# An antibody Fv against a Streptomyces transglycosylase

We began with an antibody Fv whose loops spread across a transglycosylase SLT domain-containing protein from Streptomyces.

The target sequence: MRRRIRAVFIEAPDRAVAIADCQSFLDPPHILPNINGTRNWGLFQISDARLKELGGTPGKALDPEWNIHAAKRLWSRDRDFGDWPHCDRAFRGSPSPSPSP

The starting design: VH: QVQLPESGPRLVKPSETLSLTCSVSGESVNNRRYGWTWIRQHPGKGLEWIGNIFYSGRTDYSPSLKTRLTISIDTSKNQFYLRLNSATAADTAVYYCARTPLGGGSEEGPIGAMDVWGQGTTVTVSS VL: DIVMTQSPLSLPVTPGEPASISCRSSQSLLRKNKNTYLDWYLQKPGQSPQLLIYLVSNRFSGVPDRFSGSGSGTYFTLKISRVEAEDVGVYYCMQSKDDYDTFGQGTKVEIK

Backbone model:
């Protein structure tokens, strides 16, 4: 799974793997229901709203190739992981206490 | 049931290092779904976020404290730590540790919020 | 930094009456994933803070339905439909939109 994600996210391969691991434990059929009745789907936990926006279906979202490319499309809009902000903080945050910008 | 008791010295002399431990039970600090957070509250004042650490060892620090602040994690002891160098009387506070869910749906926890808190420990910085 | 400003800072209440607390952020708390990262906490006298509301309007587990949250963008409201004696304490809003979390100043709710 790591190699497949890296092959699509050539600009940020390590971070993309880390986001997927944080979101789903790199488990393509991972589905998490929300209290409001919506769901997050697959490797990158694509929400129902984003799924509709990307022209996807539940079946597509559980396919690892579709999910990875869907996540790449979301990433490409601003060239960041802003769709996954708290998992992204786990790999981005401020450096150690000395020389912080 | 997850618990996060804080521990450490109650008195710290000015210029010394303030050091606290959060001992986590009922959950692994190595869980990729959570961040581990320090918060403090000065006497008669509101809550101040200090910073957090993730299973990866990455940290976020409050800009006002970052030059003196180190947060660290020990997965073998299931603990995370706060160190604040060059303590002053302005560091006198109650210190809390907390758990923050990072990902998944709302049923796995409130993403970005602090869903479990310790009881708090009072630290006084005084000569 | 995102500045969180609460109003009022002190709120005397009569049991059985409604209460309302506002929170304003210096910038939008909405992210492109459609989530708004605004939470509410209650610190009862002598206790640790406890989560009440997350993502603007979702009640945390065990929180009574007399508590509700609403708002969008930069302006948010916590409402208590009928205040009970056990609701006294200090209420905080908090944002977790970016890399640094910040709390509001707190609103002290107390019985008149």
């Amino acid at each position: 799974m790591r190699r497949r994600i890296r092959a699509v996210f050539i600009e940020a391969p390590d971070r993309a793997v880390a986001i997927a691991d944080c979101q789903s434990f790199l488990d393509p059929p991972h589905i998490l229901p929300n209290i409001n009745g919506t769901r997050n789907w697959g490797l990158f936990q694509i929400s129902d709203a984003r799924l509709k926006e990307l022209g996807g279906t539940p079946g597509k979202a559980l396919d690892p190739e579709w999910n990875i490319h869907a996540a790449k499309r979301l990433w490409s809009r601003d060239r960041d992981f802003g769709d996954w902000p708290h998992c992204d903080r786990a790999f981005r945050g401020s450096p150690s206490p000395s020389p912080s910008p | 049931q997850v618990q996060l008791p804080e521990s450490g010295p109650r008195l710290v002399k000015p210029s010394e290092t303030l050091s606290l431990t959060c001992s986590v039970s009922g959950e692994s600090v190595n869980n990729r779904r959570y961040g581990w957070t320090w918060i403090r509250q000065h006497p008669g004042k509101g809550l101040e976020w200090i910073g957090n650490i993730f299973y990866s060892g990455r940290t976020d620090y409050s800009p006002s404290l970052k030059t003196r602040l180190t947060i660290s994690i020990d997965t073998s002891k299931n603990q995370f730590y706060l160190r604040l160098n060059s303590a002053t009387a302005a560091d006198t506070a109650v210190y809390y540790c907390a758990r923050t869910p990072l990902g998944g749906g709302s049923e796995e926890g409130p993403i970005g919020a602090m869903d479990v808190w310790g009881q708090g420990t009072t630290v006084t910085v005084s000569s | 930094d995102i500045v969180m400003t609460q109003s009022p800072l002190s709120l005397p209440v009569t049991p059985g009456e409604p209460a309302s607390i506002s929170c304003r952020s210096s910038q939008s708390l909405l992210r492109k994933n459609k989530n708004t990262y605004l939470d509410w906490y209650l610190q009862k006298p002598g206790q640790s803070p406890q989560l009440l509301i997350y993502l603007v309007s979702n009640r945390f587990s065990g929180v009574p339905d007399r508590f509700s949250g609403s708002g969008s963008g930069t302006y948010f409201t916590l409402k208590i439909s009928r205040v009970e004696a056990e609701d006294v304490g200090v209420y905080y809003c908090m944002q977790s939109k970016d890399d640094y979390d910040t709390f509001g100043q707190g609103t002290k709710v107390e019985i008149k």

Numbering runs sequentially along each chain, without an antibody numbering scheme. Every structure and effect here came from computer prediction, and none was confirmed by experiment.

At the centre of the site lay the target helix carrying H86 and R89. Heavy L102, heavy I111 and light Y37 surrounded the histidine, while heavy D60 and light D101 paired with the arginine. CDR-H2 covered target A90 and F91, CDR-H1 reached target D21 and F25, and CDR-H3 ran along the target's L32–N34 strand. From CDR-L1, light K32 formed salt bridges with target D78 and D80.

Each mutant was compared with the incumbent, the best design up to that point.

## Heavy G103→P, light Y37→K and light D101→P

This combination was predicted to be very harmful. Light Y37 in CDR-L1 had rested on target P85 and H86, light D101 in CDR-L3 had paired with target R89, and heavy G103 in CDR-H3 had grazed target Q23 and C87. The mutant could not be placed reliably. Prolines restrict the backbone and may have distorted their loops, so the starting design stayed.

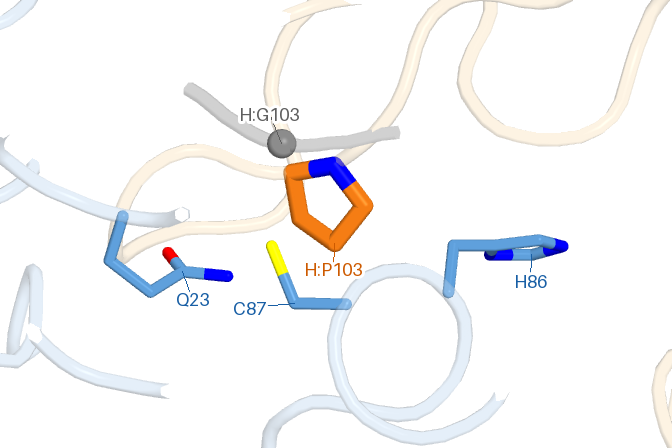
Heavy G103→P overlaid on the earlier pose near target Q23, H86 and C87, with the old side chain gray, the new one orange and target residues blue. Only one of the repeated predictions is pictured each time, with dashes for its possible hydrogen bonds; the text counts only contacts that most of the models share.

## Heavy L102→H, light Y54→A and light D101→Q

Together these mutations were predicted to be harmless, though no improvement. Histidine at heavy 102 in CDR-H3 lay against target H86, as leucine had. Alanine at light framework position 54 lost most of the contact with target I35, and glutamine at light 101 gave up the salt bridge to target R89. The pose shifted, and new contacts, including light N58 against target I35, may have compensated. We kept the incumbent.

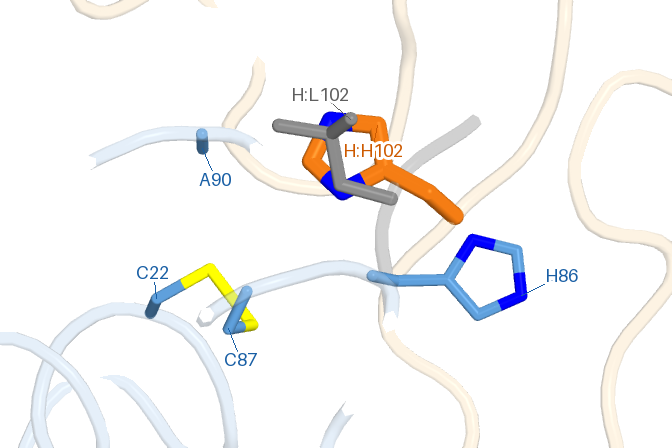
Heavy L102→H with target C22, H86, C87 and A90.

## Heavy Y61→F, G105→D and S106→T

Here the predicted effect was negative. Heavy Y61 in CDR-H2 had made no lasting contact. In CDR-H3, heavy G105 had skimmed the target strand, and heavy S106 had hydrogen-bonded to target N34 and the I35 backbone. Larger side chains may have crowded that approach, but no dependable pose emerged to show it.

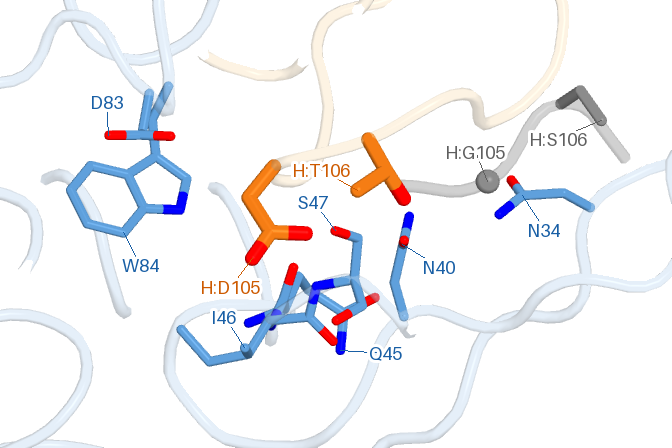
Heavy G105→D and S106→T overlaid on the earlier pose, with target N34, N40, Q45, I46, S47, D83 and W84.

## Heavy F54→Y, heavy S56→N and light D98→T

These substitutions brought a large predicted gain. In CDR-H2, tyrosine at heavy 54 kept the ring against target R89 and A90 and added a hydrogen bond to the arginine. Heavy N56 preserved serine's bond to the target A90 backbone, and light T98 in CDR-L3 preserved a backbone bond to target R89. Nearby, heavy R58 traded its bond to the target R92 backbone for packing along target G93–P95.

The tyrosine hydroxyl offered an attractive explanation, but we could not separate its contribution. This mutant became the incumbent.

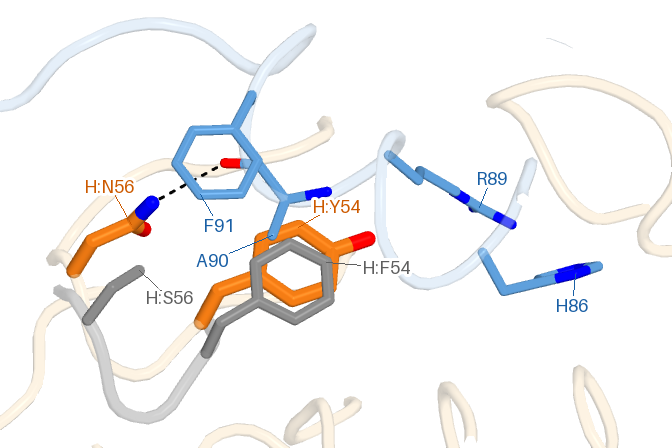
Heavy F54→Y and S56→N with target H86, R89, A90 and F91.

## Heavy N56→F and light N33→Y

The two aromatic replacements were predicted to impair binding severely. Phenylalanine lay against target A90 and F91 but could not supply asparagine's hydrogen bond. In CDR-L1, light N33 had bonded to the target D83 backbone, whereas tyrosine contacted target R50 and R77, and neighbouring light K32 lost its salt bridge to target D80. Extra bulk apparently made a poor substitute for these polar contacts.

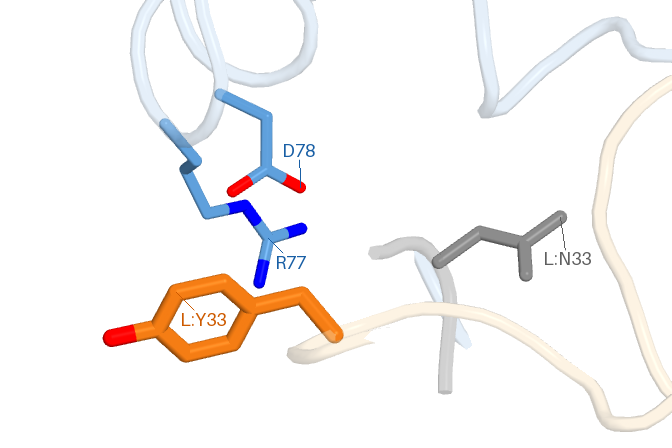
Light N33→Y with target R77 and D78, the old binder overlaid on the new pose.

## Heavy G109→S and light R31→G

This pair was predicted to be helpful. Light R31 in CDR-L1 had leaned on target P85, but its positive charge sat close to target R92. Glycine gave up the packing and plausibly relieved a repulsion. Serine at heavy 109 in CDR-H3 made fuller contact with target L32, and heavy G104 gained a backbone bond to target C22. Both mutations were carried forward.

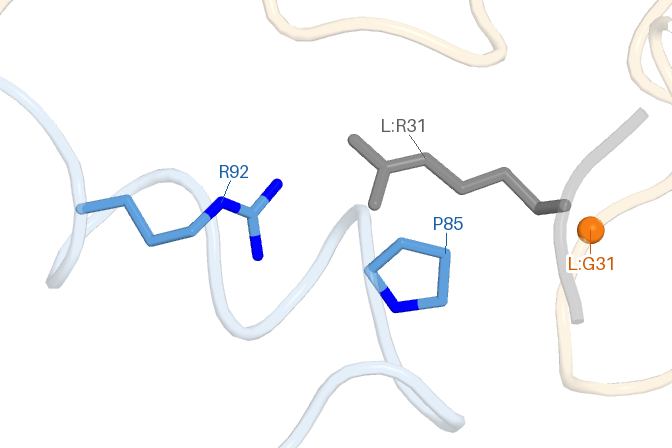
Light R31→G with target P85 and R92.

## Heavy G104→N and light N58→W

A predicted loss followed these mutations. Heavy G104 in CDR-H3 had bonded backbone to backbone with target C22 and Q23, while asparagine lay against target L32 instead. Light N58 in CDR-L2 had bonded to the backbone of target I35 and N36, while tryptophan only packed against target N34 and I35. Both sites traded hydrogen bonds for surface contact, which may explain the cost.

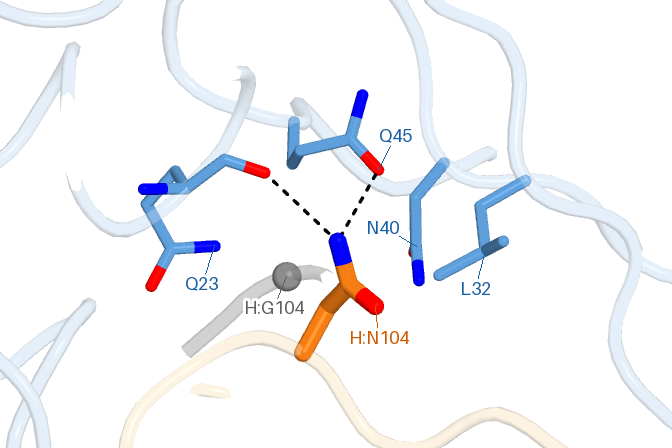
Heavy G104→N with target Q23, L32, N40 and Q45, the old binder overlaid on the new pose.

## Heavy L102→Q, heavy G112→H and light N33→H

The predicted effect was strongly negative. Heavy Q102 stayed on target H86 but lost leucine's packing and backbone bond with target C87. Heavy 112 in CDR-H3 went from brushing target H86 to brushing target R89. Light H33 retained contact with target D83 and added a bond to target D78. However, the antibody adopted a different pose, so these local changes were hard to interpret.

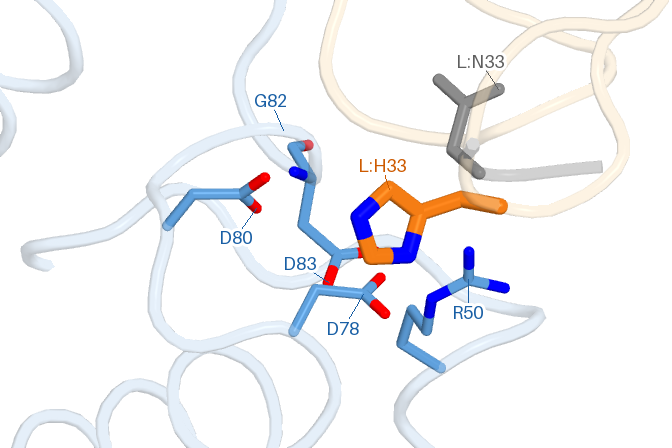
Light N33→H with target R50, D78, D80, G82 and D83, the old binder overlaid on the new pose.

## Heavy Y54→W, heavy G57→F and light D101→S

This mutant was predicted to be very harmful to the interaction. Heavy W54 still covered target R89 and A90, and heavy F57 in CDR-H2 kept glycine's backbone bond to target S96. Light S101 lost the salt bridge to target R89, and heavy L102 came away from target C87. Since glutamine at light 101 had been tolerated in another setting, the missing charge was probably not the whole story.

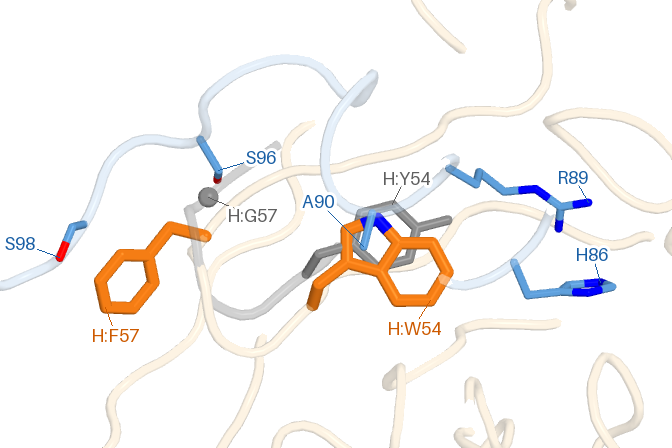
Heavy Y54→W and G57→F with target H86, R89, A90, S96 and S98.

## Heavy I111→V, light K34→G and light Y100→T

These smaller side chains were predicted to improve binding. Valine in CDR-H3 preserved the packing on target H86, and light 100 in CDR-L3 had no persistent contact before or after. Light K34 in CDR-L1 had touched target A49 and paired with target E53, but also sat near the positive target R50. Glycine removed attraction and repulsion alike, perhaps a favorable trade. Heavy R32 also gained contact with target A18, and this mutant became the incumbent.

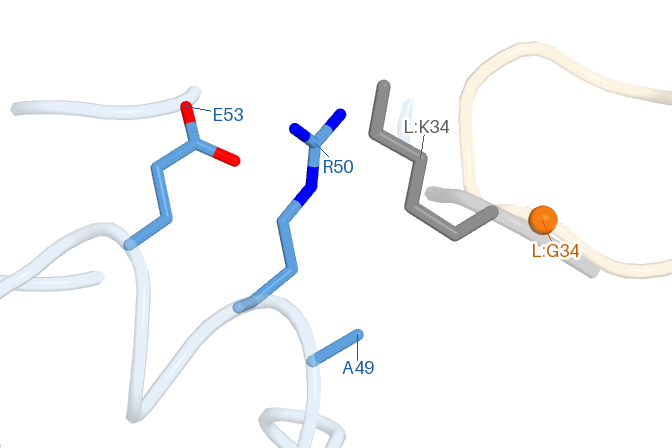
Light K34→G with target A49, R50 and E53.

## Heavy L102→I and light S96→L

The pair produced a large predicted loss. Heavy I102 kept the target H86 contact and the backbone bond to target C87, although its packing moved from that cysteine to target C22. In CDR-L3, light S96 had used its hydroxyl to bond to target H86. Leucine could not, and the backbone bond to target R89 also disappeared. That suggested a need for a small polar residue beside the histidine.

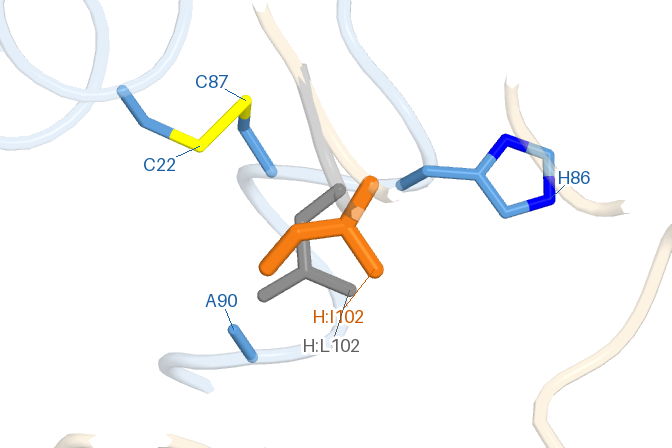
Heavy L102→I with target C22, H86, C87 and A90.

## Heavy Y54→F and S109→G

Restoring these starting residues was predicted to be harmful. Phenylalanine covered target R89 and A90 as tyrosine had, while glycine lost a faint contact with target L32. Heavy Y55 and R58 both slipped off target A90. The incumbent's tyrosine no longer showed its hydrogen bond to target R89, so the direct contacts explained little.

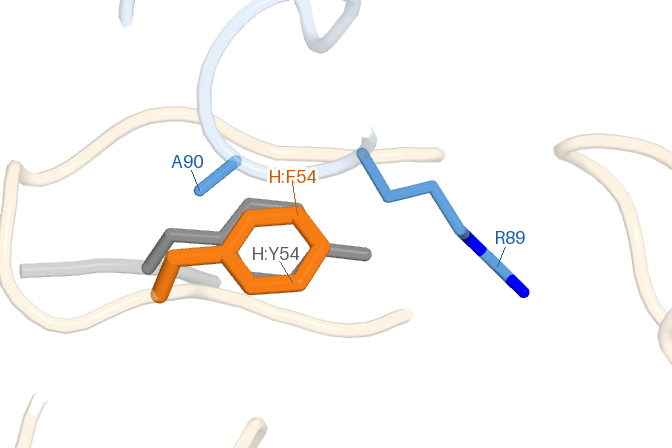
Heavy Y54→F with target R89 and A90.

## Heavy G112→A and light N33→Q

Modest as they looked, these mutations had a strongly negative predicted effect. Heavy A112 pressed more fully against target H86. The longer light Q33 reached target S47 and R50 but lost asparagine's bond to the target D83 backbone. Heavy L102 also lost its backbone bond to target C87, hinting that the added atoms disturbed a close fit.

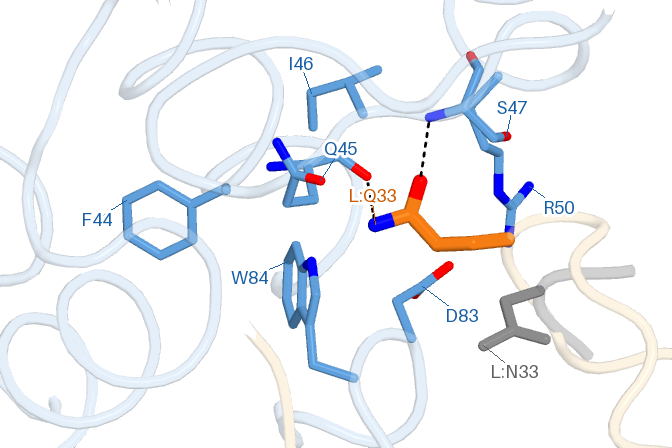
Light N33→Q with target F44, Q45, I46, S47, R50, D83 and W84.

## Heavy R32→G, heavy L102→F and light Y37→I

This set was predicted to impair binding greatly. Heavy R32 in CDR-H1 had packed on target A18 and formed a salt bridge with target D21, and glycine did neither. Heavy F102 and light I37 both still touched target H86, but lost target C87 and P85, respectively. Removing the arginine's like-charge approach to target R2 apparently could not make up for these losses.

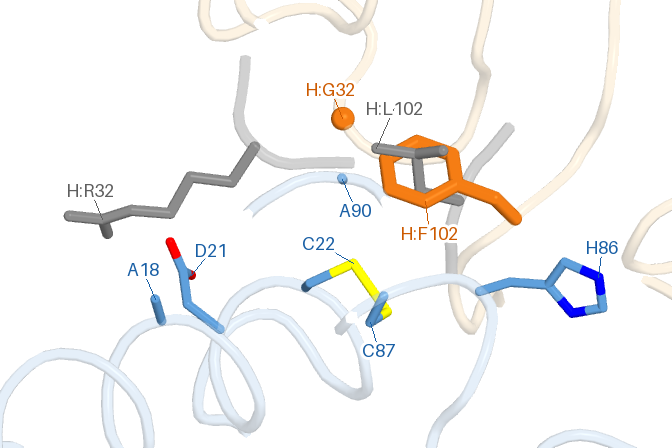
Heavy L102→F and R32→G with target A18, D21, C22, H86, C87 and A90.

## Heavy G103→D, heavy E108→Y and light N33→E

The outcome was a large predicted loss. In CDR-H3, heavy D103 and Y108 replaced glancing contacts with packing on target C22 and P33, respectively. Light E33 touched target D83 and P85 but lacked asparagine's backbone-directed hydrogen bond. It also put a negative charge beside an acidic target loop, a likely liability.

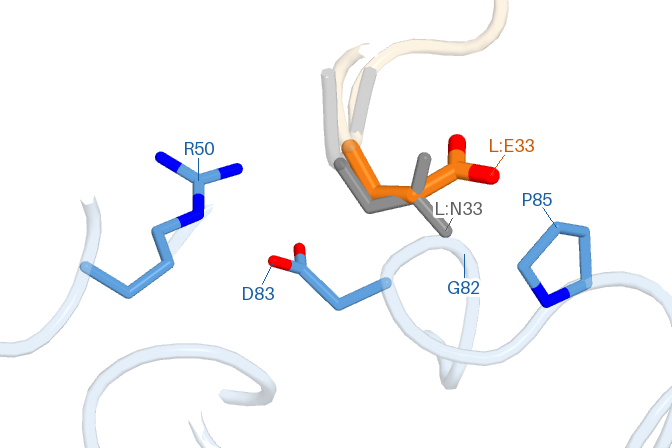
Light N33→E with target R50, G82, D83 and P85.

## Heavy R32→L and G112→P

These mutations were predicted to be severely harmful. Leucine could not reproduce arginine's salt bridge to target D21, and proline may have strained CDR-H3 where glycine had grazed target H86. No trustworthy pose was found, so both explanations remained conjecture.

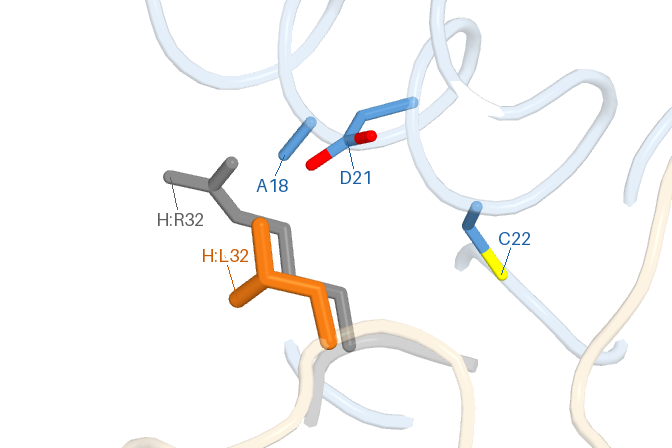
Heavy R32→L overlaid on the earlier pose, with target A18, D21 and C22.

## The resulting design

The best design combined heavy F54→Y, S56→N, G109→S and I111→V with light R31→G, K34→G, D98→T and Y100→T. Its interface was modelled with confidence, and it showed a large predicted gain over the start.

Its sequence: VH: QVQLPESGPRLVKPSETLSLTCSVSGESVNNRRYGWTWIRQHPGKGLEWIGNIYYNGRTDYSPSLKTRLTISIDTSKNQFYLRLNSATAADTAVYYCARTPLGGGSEESPVGAMDVWGQGTTVTVSS VL: DIVMTQSPLSLPVTPGEPASISCRSSQSLLGKNGNTYLDWYLQKPGQSPQLLIYLVSNRFSGVPDRFSGSGSGTYFTLKISRVEAEDVGVYYCMQSKTDTDTFGQGTKVEIK

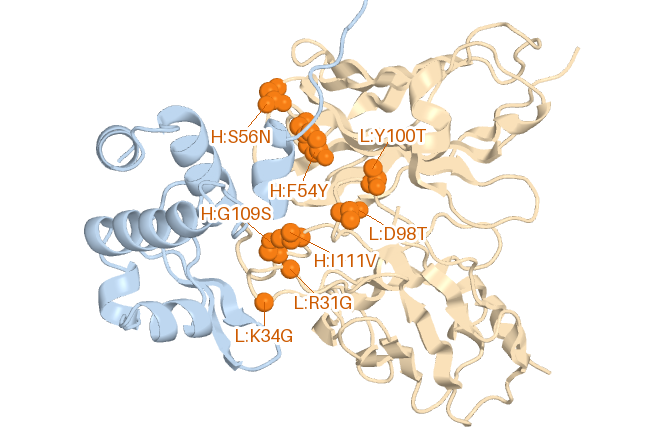
The final complex, with the target pale blue, the binder pale orange and side chains that differ from the start as orange spheres.

## What this target wants

Because mutations always came in groups, the preferences at individual positions were inferences. The predictions favored a close fit around target H86: leucine at heavy 102, valine at heavy 111, tyrosine at light 37 and a hydrogen-bonding serine at light 96. At target R89 and A90, they favored tyrosine at heavy 54 and a compact polar residue at heavy 56, with acidic light D99 and D101 meeting the arginine and heavy R58 lying along the loop beyond.

At the edges, they favored positive charges with acidic partners, heavy R32 for target D21 and light K32 for target D78 and D80. Positive side chains at light 31 and 34, near target R92 and R50, seemed better removed. Asparagines at light 33 and 58 suited the target's exposed backbone.

The predictions argued against larger replacements for those asparagines, against prolines in the contact loops, and against replacing the glycines at heavy 103–105 and 112, where CDR-H3 passed close to the target.